# Mutating an antibody Fv against a Nocardia CSD domain-containing protein

The target is a CSD domain-containing protein from Nocardia: MAKTTTAQQTESYGTVVWFDAAKGFGFIAPVDRRSIPVFVEFSNIELPGYRTLVAGQAVTFVRSFGRNGVEATRVRPITPG

The starting Fv, with heavy (HC) and light (LC) chains each numbered sequentially: VH: EVQLQQSGAELVRPGALVKLSCKASGFTSNSPFIHWVKQRPEQGLELIGWIYLYRGTTIYDPKFQDKASITADTSSNTAYLQLSSLTSEDTAVYYCARFYGSYISYWGQGTTLTVSS VL: DIKMTQSPSSMSASLGESVTITCKASRDIGNYVSWYQQKPWKSPKTLIYYNDRLEDGVPSRFSGSGSGQDYSLTISSLESDDTATYYCLQSKTPVGTFGSGTKLELK

The two are predicted to dock like this:
Amino acid sequence: MAKTTTAQQTESYGTVVWFDAAKGFGFIAPVDRRSIPVFVEFSNIELPGYRTLVAGQAVTFVRSFGRNGVEATRVRPITPG
Amino acid sequence: EVQLQQSGAELVRPGALVKLSCKASGFTSNSPFIHWVKQRPEQGLELIGWIYLYRGTTIYDPKFQDKASITADTSSNTAYLQLSSLTSEDTAVYYCARFYGSYISYWGQGTTLTVSS
Amino acid sequence: DIKMTQSPSSMSASLGESVTITCKASRDIGNYVSWYQQKPWKSPKTLIYYNDRLEDGVPSRFSGSGSGQDYSLTISSLESDDTATYYCLQSKTPVGTFGSGTKLELK
Repeated sequence: MAKTTTAQQTESYGTVVWFDAAKGFGFIAPVDRRSIPVFVEFSNIELPGYRTLVAGQAVTFVRSFGRNGVEATRVRPITPG
Repeated sequence: EVQLQQSGAELVRPGALVKLSCKASGFTSNSPFIHWVKQRPEQGLELIGWIYLYRGTTIYDPKFQDKASITADTSSNTAYLQLSSLTSEDTAVYYCARFYGSYISYWGQGTTLTVSS
Repeated sequence: DIKMTQSPSSMSASLGESVTITCKASRDIGNYVSWYQQKPWKSPKTLIYYNDRLEDGVPSRFSGSGSGQDYSLTISSLESDDTATYYCLQSKTPVGTFGSGTKLELK
């Protein structure tokens, strides 16, 4: 079975460690507990209306690597199914 | 290789202002977070606050909000800690450190500040 | 606001012994604890992150454990080089809190 390894296009799962709604940033802990938490800014949260997260919230996201360092993009809360 | 090089020791008068520096090398200009930590003689470690380099966003421990100002210059990969209205209580070693979300991974060598009348 | 109560404040132990240093958080911190070693006249060094993950280059005789509010650093097979002050740090909140430190001296 082939394994997809492109980090920018691989969707990741995580839990919000904390998010400061007033300052508009926080951190997401990937489900792989060996990975360090990833920075998230409000502009990368895909929600209608006010873009915020709460501690403990489950999310999907994509890691972005580049001149701004490593951060979470396309951050989407996981809707209970 | 990641290194944090801090500015040299400072001897200053009470009431003065000082600006300490922390230059990151081995980072691309994109190392996102610098933490500042205070350690008074024979005391424990205290977090002052930290800066997200590319937006200049800072977070401070409330104890330091009126004492400390953290800034950065991304063109030189340097973070700064400015301390104002210095008193003997500010005599300490000040560390900068790289913060990875939930823990500190790399520490600078420390800068000794002595406030003497 | 989360307080970290670290104990003991100091201890002495012999070469080859095992010691345990504890930190108790005022609230559940969900494994967001890290441990640091500081030798005299040196900057701190990271030992453990995420409760039980060993930083690269740290000997495996250092280990972290715990959950909820209660966390421990265990140092087995003590060596003279382990003389240092040890600190825990909680990172559940945006500005974390260090424990007060444990000074370890070898006899």

All structures and binding effects here are computed rather than measured, so they may be mistaken.

## Trial 1: HC R55S

When you put HC R55S into the starting design, predicted affinity falls. In CDR-H2, the arginine lies against target E41, a strand residue, and forms a salt bridge with it. With serine, the Fv has no reliable placement on the target. Serine has neither the charge nor the reach for that pairing, which probably explains the loss.

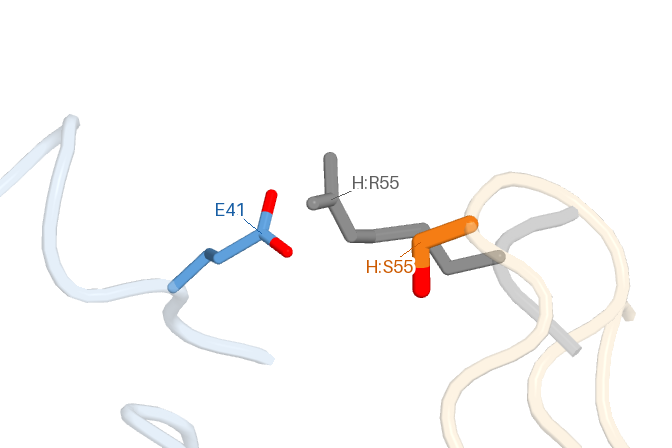
HC R55S beside target E41, with the old side chain in gray, the new one in orange and the target in blue. Dashes in these pictures mark polar contacts in a single prediction; the text follows the consensus of the predictions, so the two can differ.

## Trial 2: LC S91D

Modeling suggests that with LC S91D the binder loses affinity. This CDR-L3 serine only grazes target W18, and the aspartate variant cannot be positioned with confidence. A carboxylate may be costly to strip of water beside an indole ring, but so faint a contact explains little.

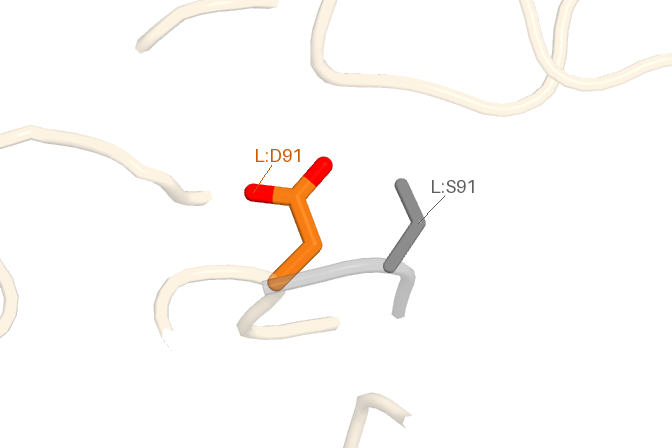
LC S91D, with no target residue near enough to draw.

## Trial 3: HC R55G

The HC R55G variant is predicted to bind less tightly than the current lead, still the starting design. Glycine leaves nothing to pair with target E41, and again no dependable complex emerges. It may also loosen the loop, but the missing salt bridge is the simplest account of both substitutions here.

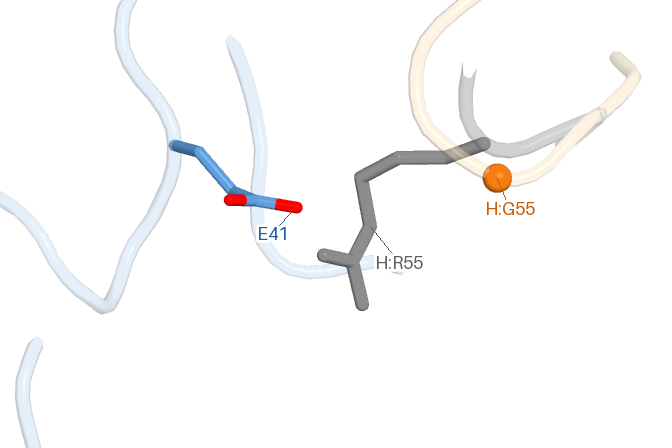
HC R55G near target E41, with the variant laid onto the earlier design's pose.

## Trial 4: LC P94L

Grafting LC P94L onto the current lead loosens its predicted grip. The CDR-L3 proline rests on target W18, whereas the leucine variant finds no convincing binding mode. Target D20 and K23 are close by, so a larger, purely hydrophobic side chain may be a poor match for this partly charged spot.

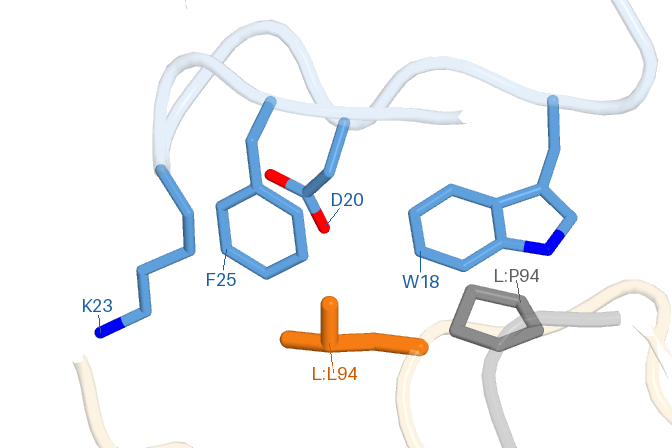
LC P94L with target W18, D20, K23 and F25.

## Trial 5: LC Y50Q

Think of LC Y50Q as a predicted upgrade to binding. The CDR-L2 tyrosine merely brushes target R33, while glutamine makes a hydrogen bond to the backbone of target S35. A flexible amide seems better able than a rigid ring to meet the main chain of this target loop. The variant becomes the current lead.

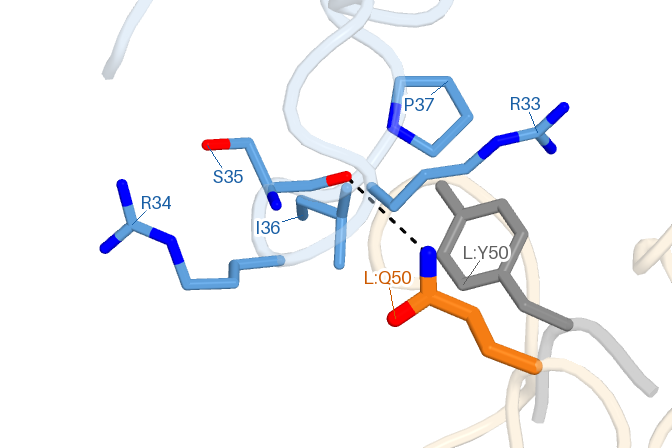
LC Y50Q along the target loop from R33 to P37.

## Trial 6: HC I59F

Put HC I59F into the binder and computed affinity holds. In the current lead this CDR-H2 isoleucine sits against target F25. Phenylalanine keeps that contact and also reaches target D20 and K23. Both additions are charged residues, from which a phenyl ring may gain little. The isoleucine stays.

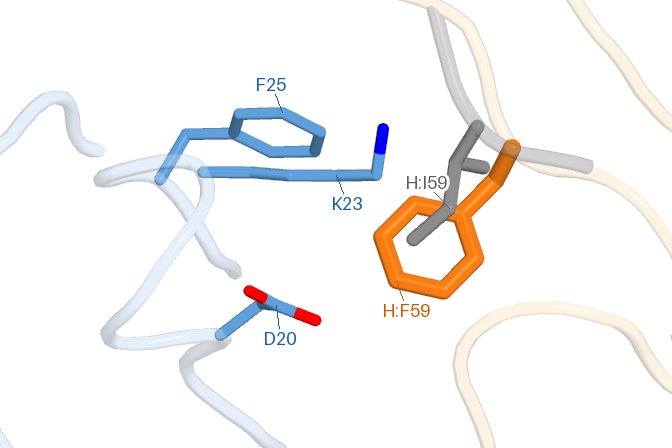
HC I59F with target D20, K23 and F25.

## Trial 7: HC Y100R

In the modeling, the binder retains its affinity with HC Y100R. Tyrosine and arginine both lean on target I36 from CDR-H3. Presumably the aliphatic stretch of arginine can stand in for the ring, so the contact need not be aromatic. The mutation is not kept.

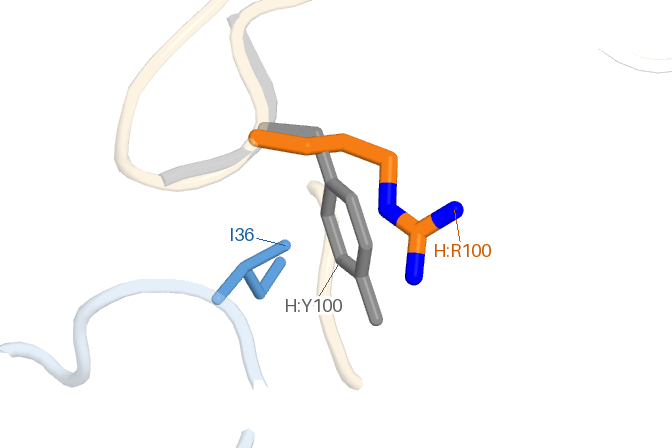
HC Y100R beside target I36.

## Trial 8: HC T57I and LC Y32D

The variant with HC T57I and LC Y32D is expected to bind about as well as the current lead. In CDR-H2, isoleucine keeps the threonine's contact with target F25 and adds F39. In CDR-L1, aspartate gives up the tyrosine's contact with target V17 and finds no stable replacement.

The whole pose also shifts. HC P32, F33 and Y52 pick up target I36, P37 and F27, respectively, while HC F33 leaves target F39, HC W50 leaves target F25, and HC Y52 loses a hydrogen bond to target E71. Gains and losses may simply cancel, and neither mutation goes forward.

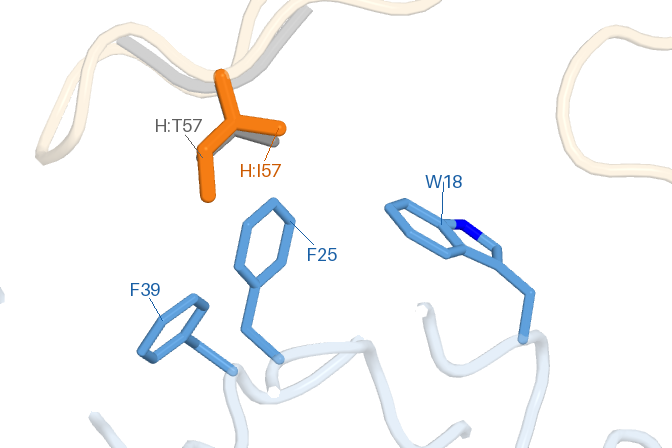
HC T57I with target W18, F25 and F39, the old binder laid onto the new pose.

## Trial 9: LC P94I

Introducing LC P94I is predicted to weaken the current lead's hold severely. The proline that lay against target W18 is gone, and no trustworthy pose remains to inspect. As with leucine, hydrophobic bulk seems unwelcome. Branching next to the backbone might explain why isoleucine costs so much.

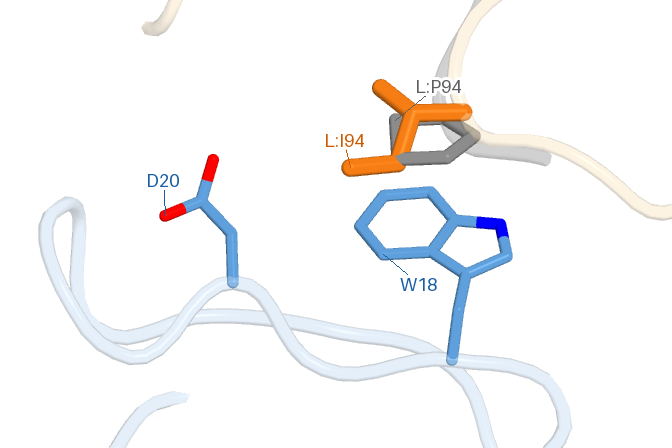
LC P94I with target W18 and D20.

## Trial 10: HC S102L

HC S102L comes out as an upgrade to modeled binding. The CDR-H3 serine touches only target P37, but leucine spans target V17, F27 and P37. These form a nonpolar patch, and covering it with a hydrocarbon side chain plausibly supplies the gain. LC Q50 also acquires a hydrogen bond to the backbone of target R33. The leucine is carried forward.

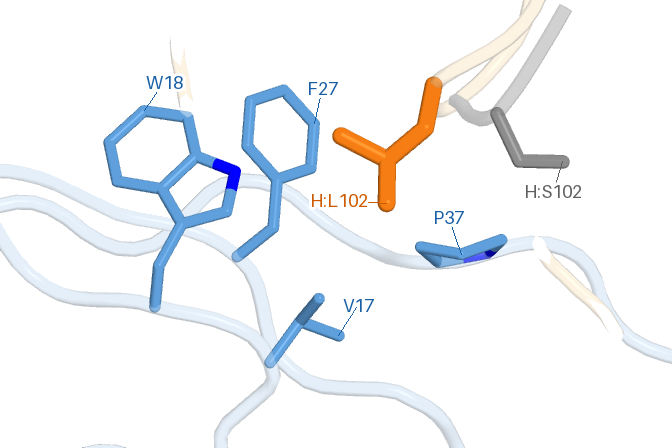
HC S102L among target V17, W18, F27 and P37.

## Trial 11: LC Y49F and LC P94K

When you put LC Y49F and LC P94K in together, predicted affinity rises. At framework position 49, a glancing tyrosine contact with target I36 becomes real packing by phenylalanine. The lysine preserves the proline's contact with target W18 and adds packing and a salt bridge with D20. Meanwhile HC Y52 loses its hydrogen bond to target E71, and HC I59 comes off target W18.

Lysine offers what leucine and isoleucine cannot: a slender stem for the indole and a positive tip for the neighboring carboxylate. That reading is attractive, but neither mutation is tested alone, so the credit belongs to the pair. Both enter the current lead.

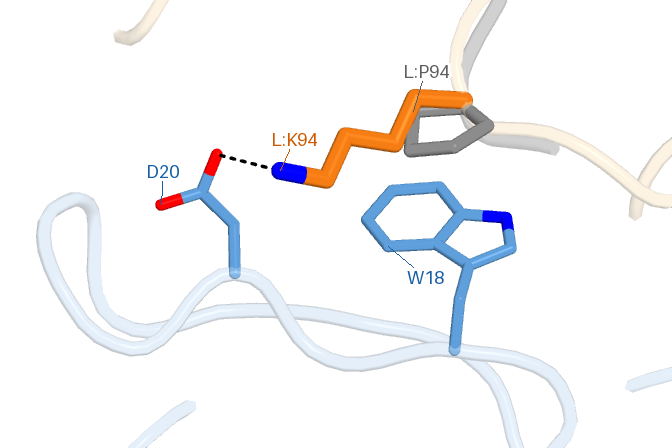
LC P94K with target W18 and D20.

## Trial 12: HC S29R and HC L102F

Modeling indicates that affinity stays level with HC S29R and HC L102F. In CDR-H1, the serine skims target N68, while arginine makes a main-chain hydrogen bond to the backbone of target G69. Phenylalanine covers the same target residues as leucine: V17, F27 and P37.

Elsewhere, HC Y52 gains hydrogen bonds to target E71 and the N68 backbone, and HC R55 meets target F39. Against that, HC T57 leaves target K23, HC Y103 leaves target I36, and LC Q50 loses its bond to target R33. It looks like an even trade, and neither mutation is retained.

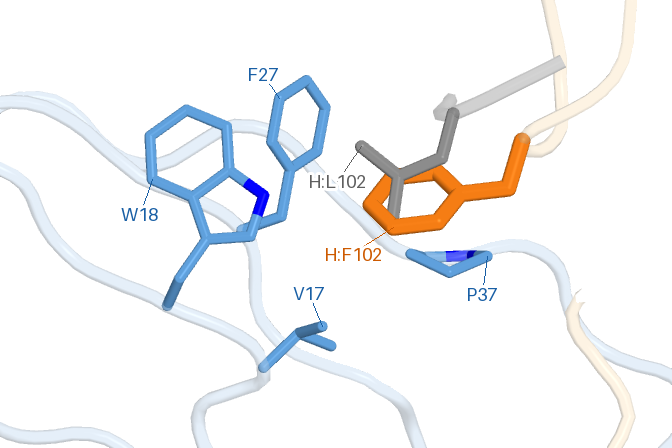
HC L102F among target V17, W18, F27 and P37.

## Trial 13: LC Y32L

The LC Y32L variant is expected to bind more tightly than the current lead. Both side chains lie against target V17 and P37, and the only new contact is between HC Y52 and target E41. Leucine may fit these small nonpolar residues more snugly, though the contacts alone do not settle why it helps. The mutation is kept.

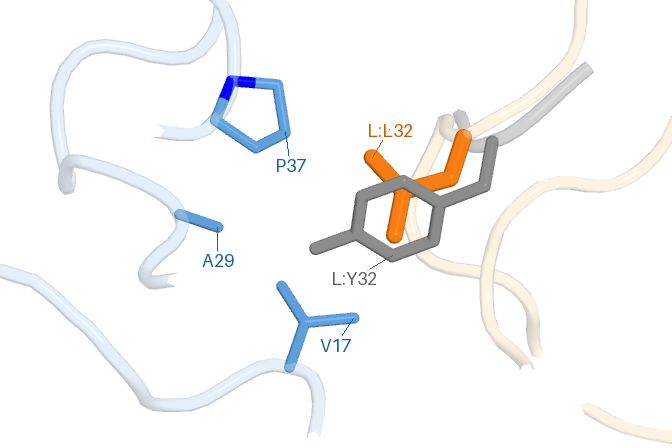
LC Y32L with target V17, A29 and P37.

## Trial 14: HC Y52F and HC Y103R

Grafting HC Y52F and HC Y103R onto the current lead loosens its modeled grip. Without the hydroxyl, CDR-H2 position 52 stays on target F39 but trades E41 for N68. In CDR-H3, arginine hardly reaches target I36, where tyrosine was seated.

Target P37 also passes from LC L32 to LC Q50, which loses its bond to target R33, and LC R53 no longer sits near the like charge of target R34. Poorer coverage of target I36 could be the cost, but either mutation may be responsible. Both are dropped.

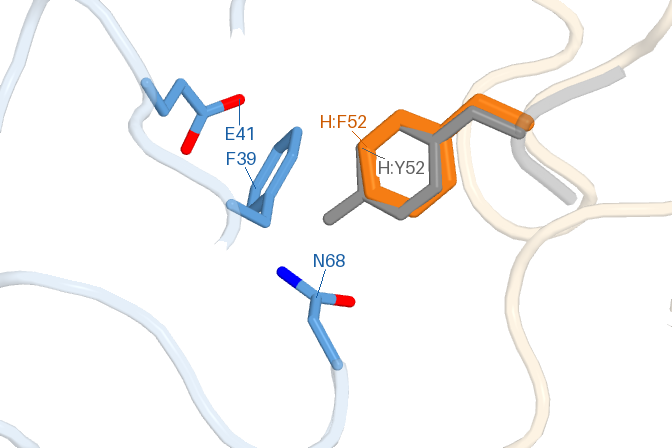
HC Y52F with target F39, E41 and N68.

## Trial 15: HC T57I

Think of HC T57I, now on its own, as neutral for predicted binding. Threonine and isoleucine both contact target K23 and F25, and the F39 contact from trial 8 does not reappear. Either beta-branched residue apparently serves, and threonine remains.

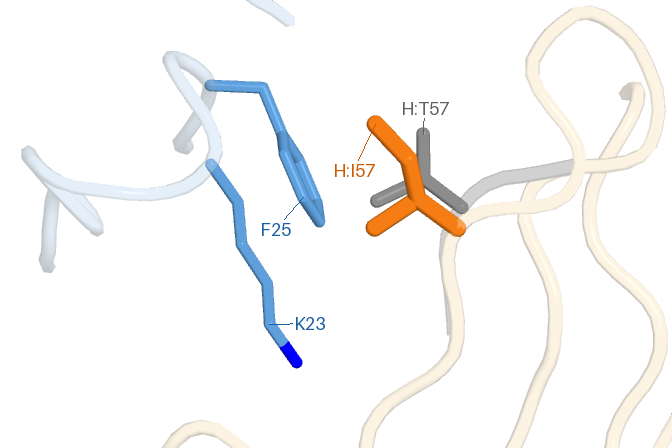
HC T57I beside target K23 and F25.

## Trial 16: LC N31Q

With LC N31Q in the binder, computed affinity holds steady. The CDR-L1 asparagine only just reaches target R33, whereas the longer glutamine lies against it and forms a hydrogen bond. Such a bond may do little more than replace one to water. The current lead is unchanged.

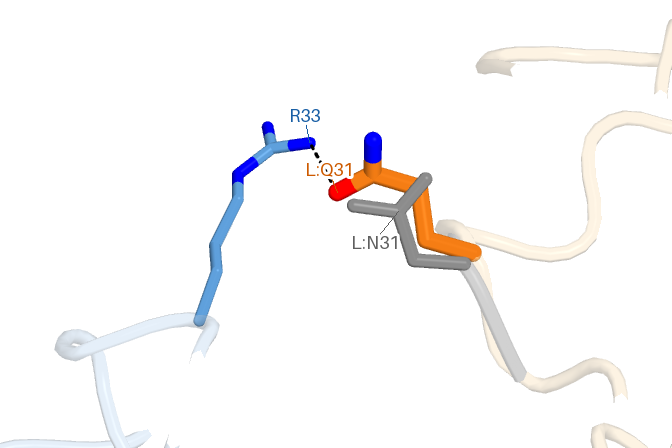
LC N31Q beside target R33.

## Trial 17: LC K92F

Modeling suggests that the binder keeps its affinity with LC K92F. Lysine and phenylalanine alike make only marginal contact with target V17 and W18. This CDR-L3 position seems too peripheral for the swap to matter, and the lysine stays.

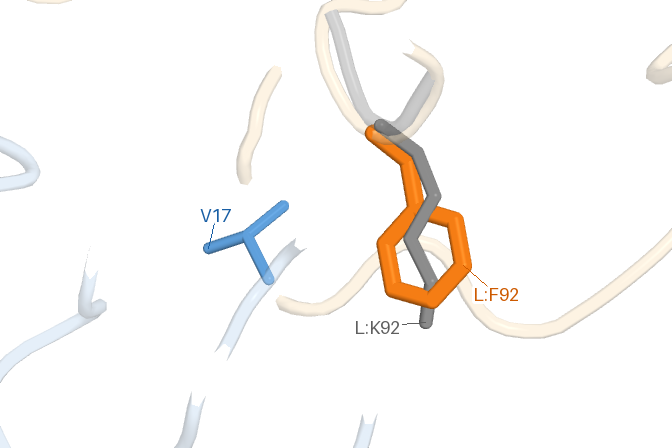
LC K92F near target V17.

## Trial 18: HC Y100G

The HC Y100G variant is predicted to bind more weakly than the current lead. Glycine forfeits the tyrosine's packing against target I36 and makes no lasting contact. HC Y103 also leaves target I36 and LC L32 leaves target P37, although HC Y52 gains target F25. Since arginine is tolerated here, the position seems to need a sizable side chain, perhaps also to brace CDR-H3. The tyrosine is retained.

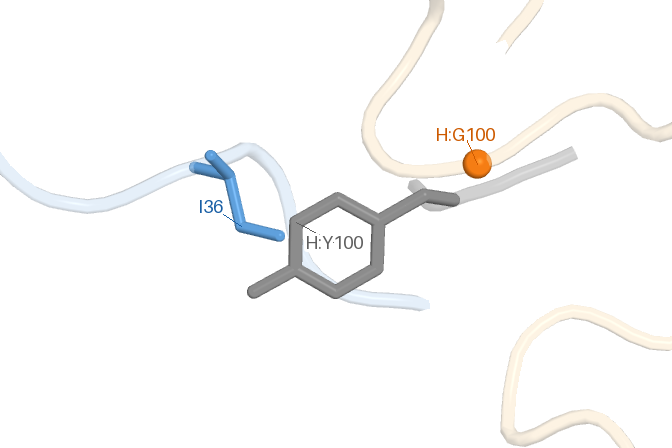
HC Y100G beside target I36.

## The final design: HC S102L with LC Y32L, Y49F, Y50Q and P94K

The best design overall comes from trial 13: VH: EVQLQQSGAELVRPGALVKLSCKASGFTSNSPFIHWVKQRPEQGLELIGWIYLYRGTTIYDPKFQDKASITADTSSNTAYLQLSSLTSEDTAVYYCARFYGLYISYWGQGTTLTVSS VL: DIKMTQSPSSMSASLGESVTITCKASRDIGNLVSWYQQKPWKSPKTLIFQNDRLEDGVPSRFSGSGSGQDYSLTISSLESDDTATYYCLQSKTKVGTFGSGTKLELK

It is predicted to bind far better than the starting design, with moderate confidence in the modeled interface.

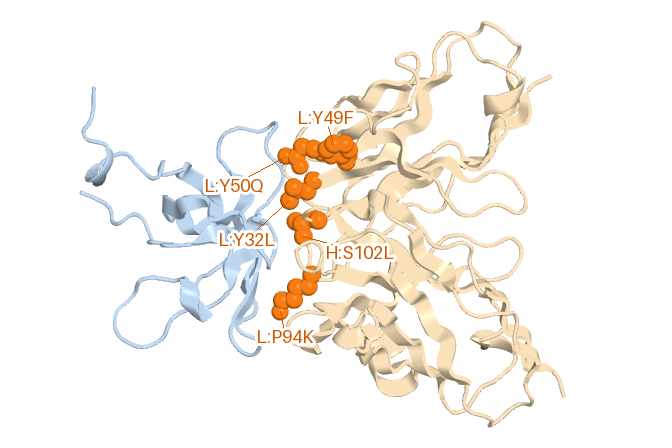
The final complex, with the target in pale blue, the binder in pale orange and side chains that differ from the start as orange spheres.

## What this target wants from a binder

The predictions favor aromatic cover for the target's strands, with HC F33, W50 and Y52 over target W18, F25, F27 and F39. Beside that, they favor leucines at HC 102 and LC 32 for the patch of target V17, F27 and P37, and substantial side chains around target I36, supplied by HC Y100, HC Y103 and LC F49.

Among polar contacts, they favor arginine at HC 55 for target E41 and glutamine at LC 50 for the backbone of target R33 and S35. Lysine at LC 94 appears to suit target W18 and D20, though its support comes only in combination with LC Y49F.

They argue against shrinking HC 55 or HC 100, placing aspartate at LC 91, putting branched hydrophobic residues at LC 94, and combining HC Y52F with HC Y103R. Extra contacts alone, as at HC 59 and LC 31, bring no clear predicted gain.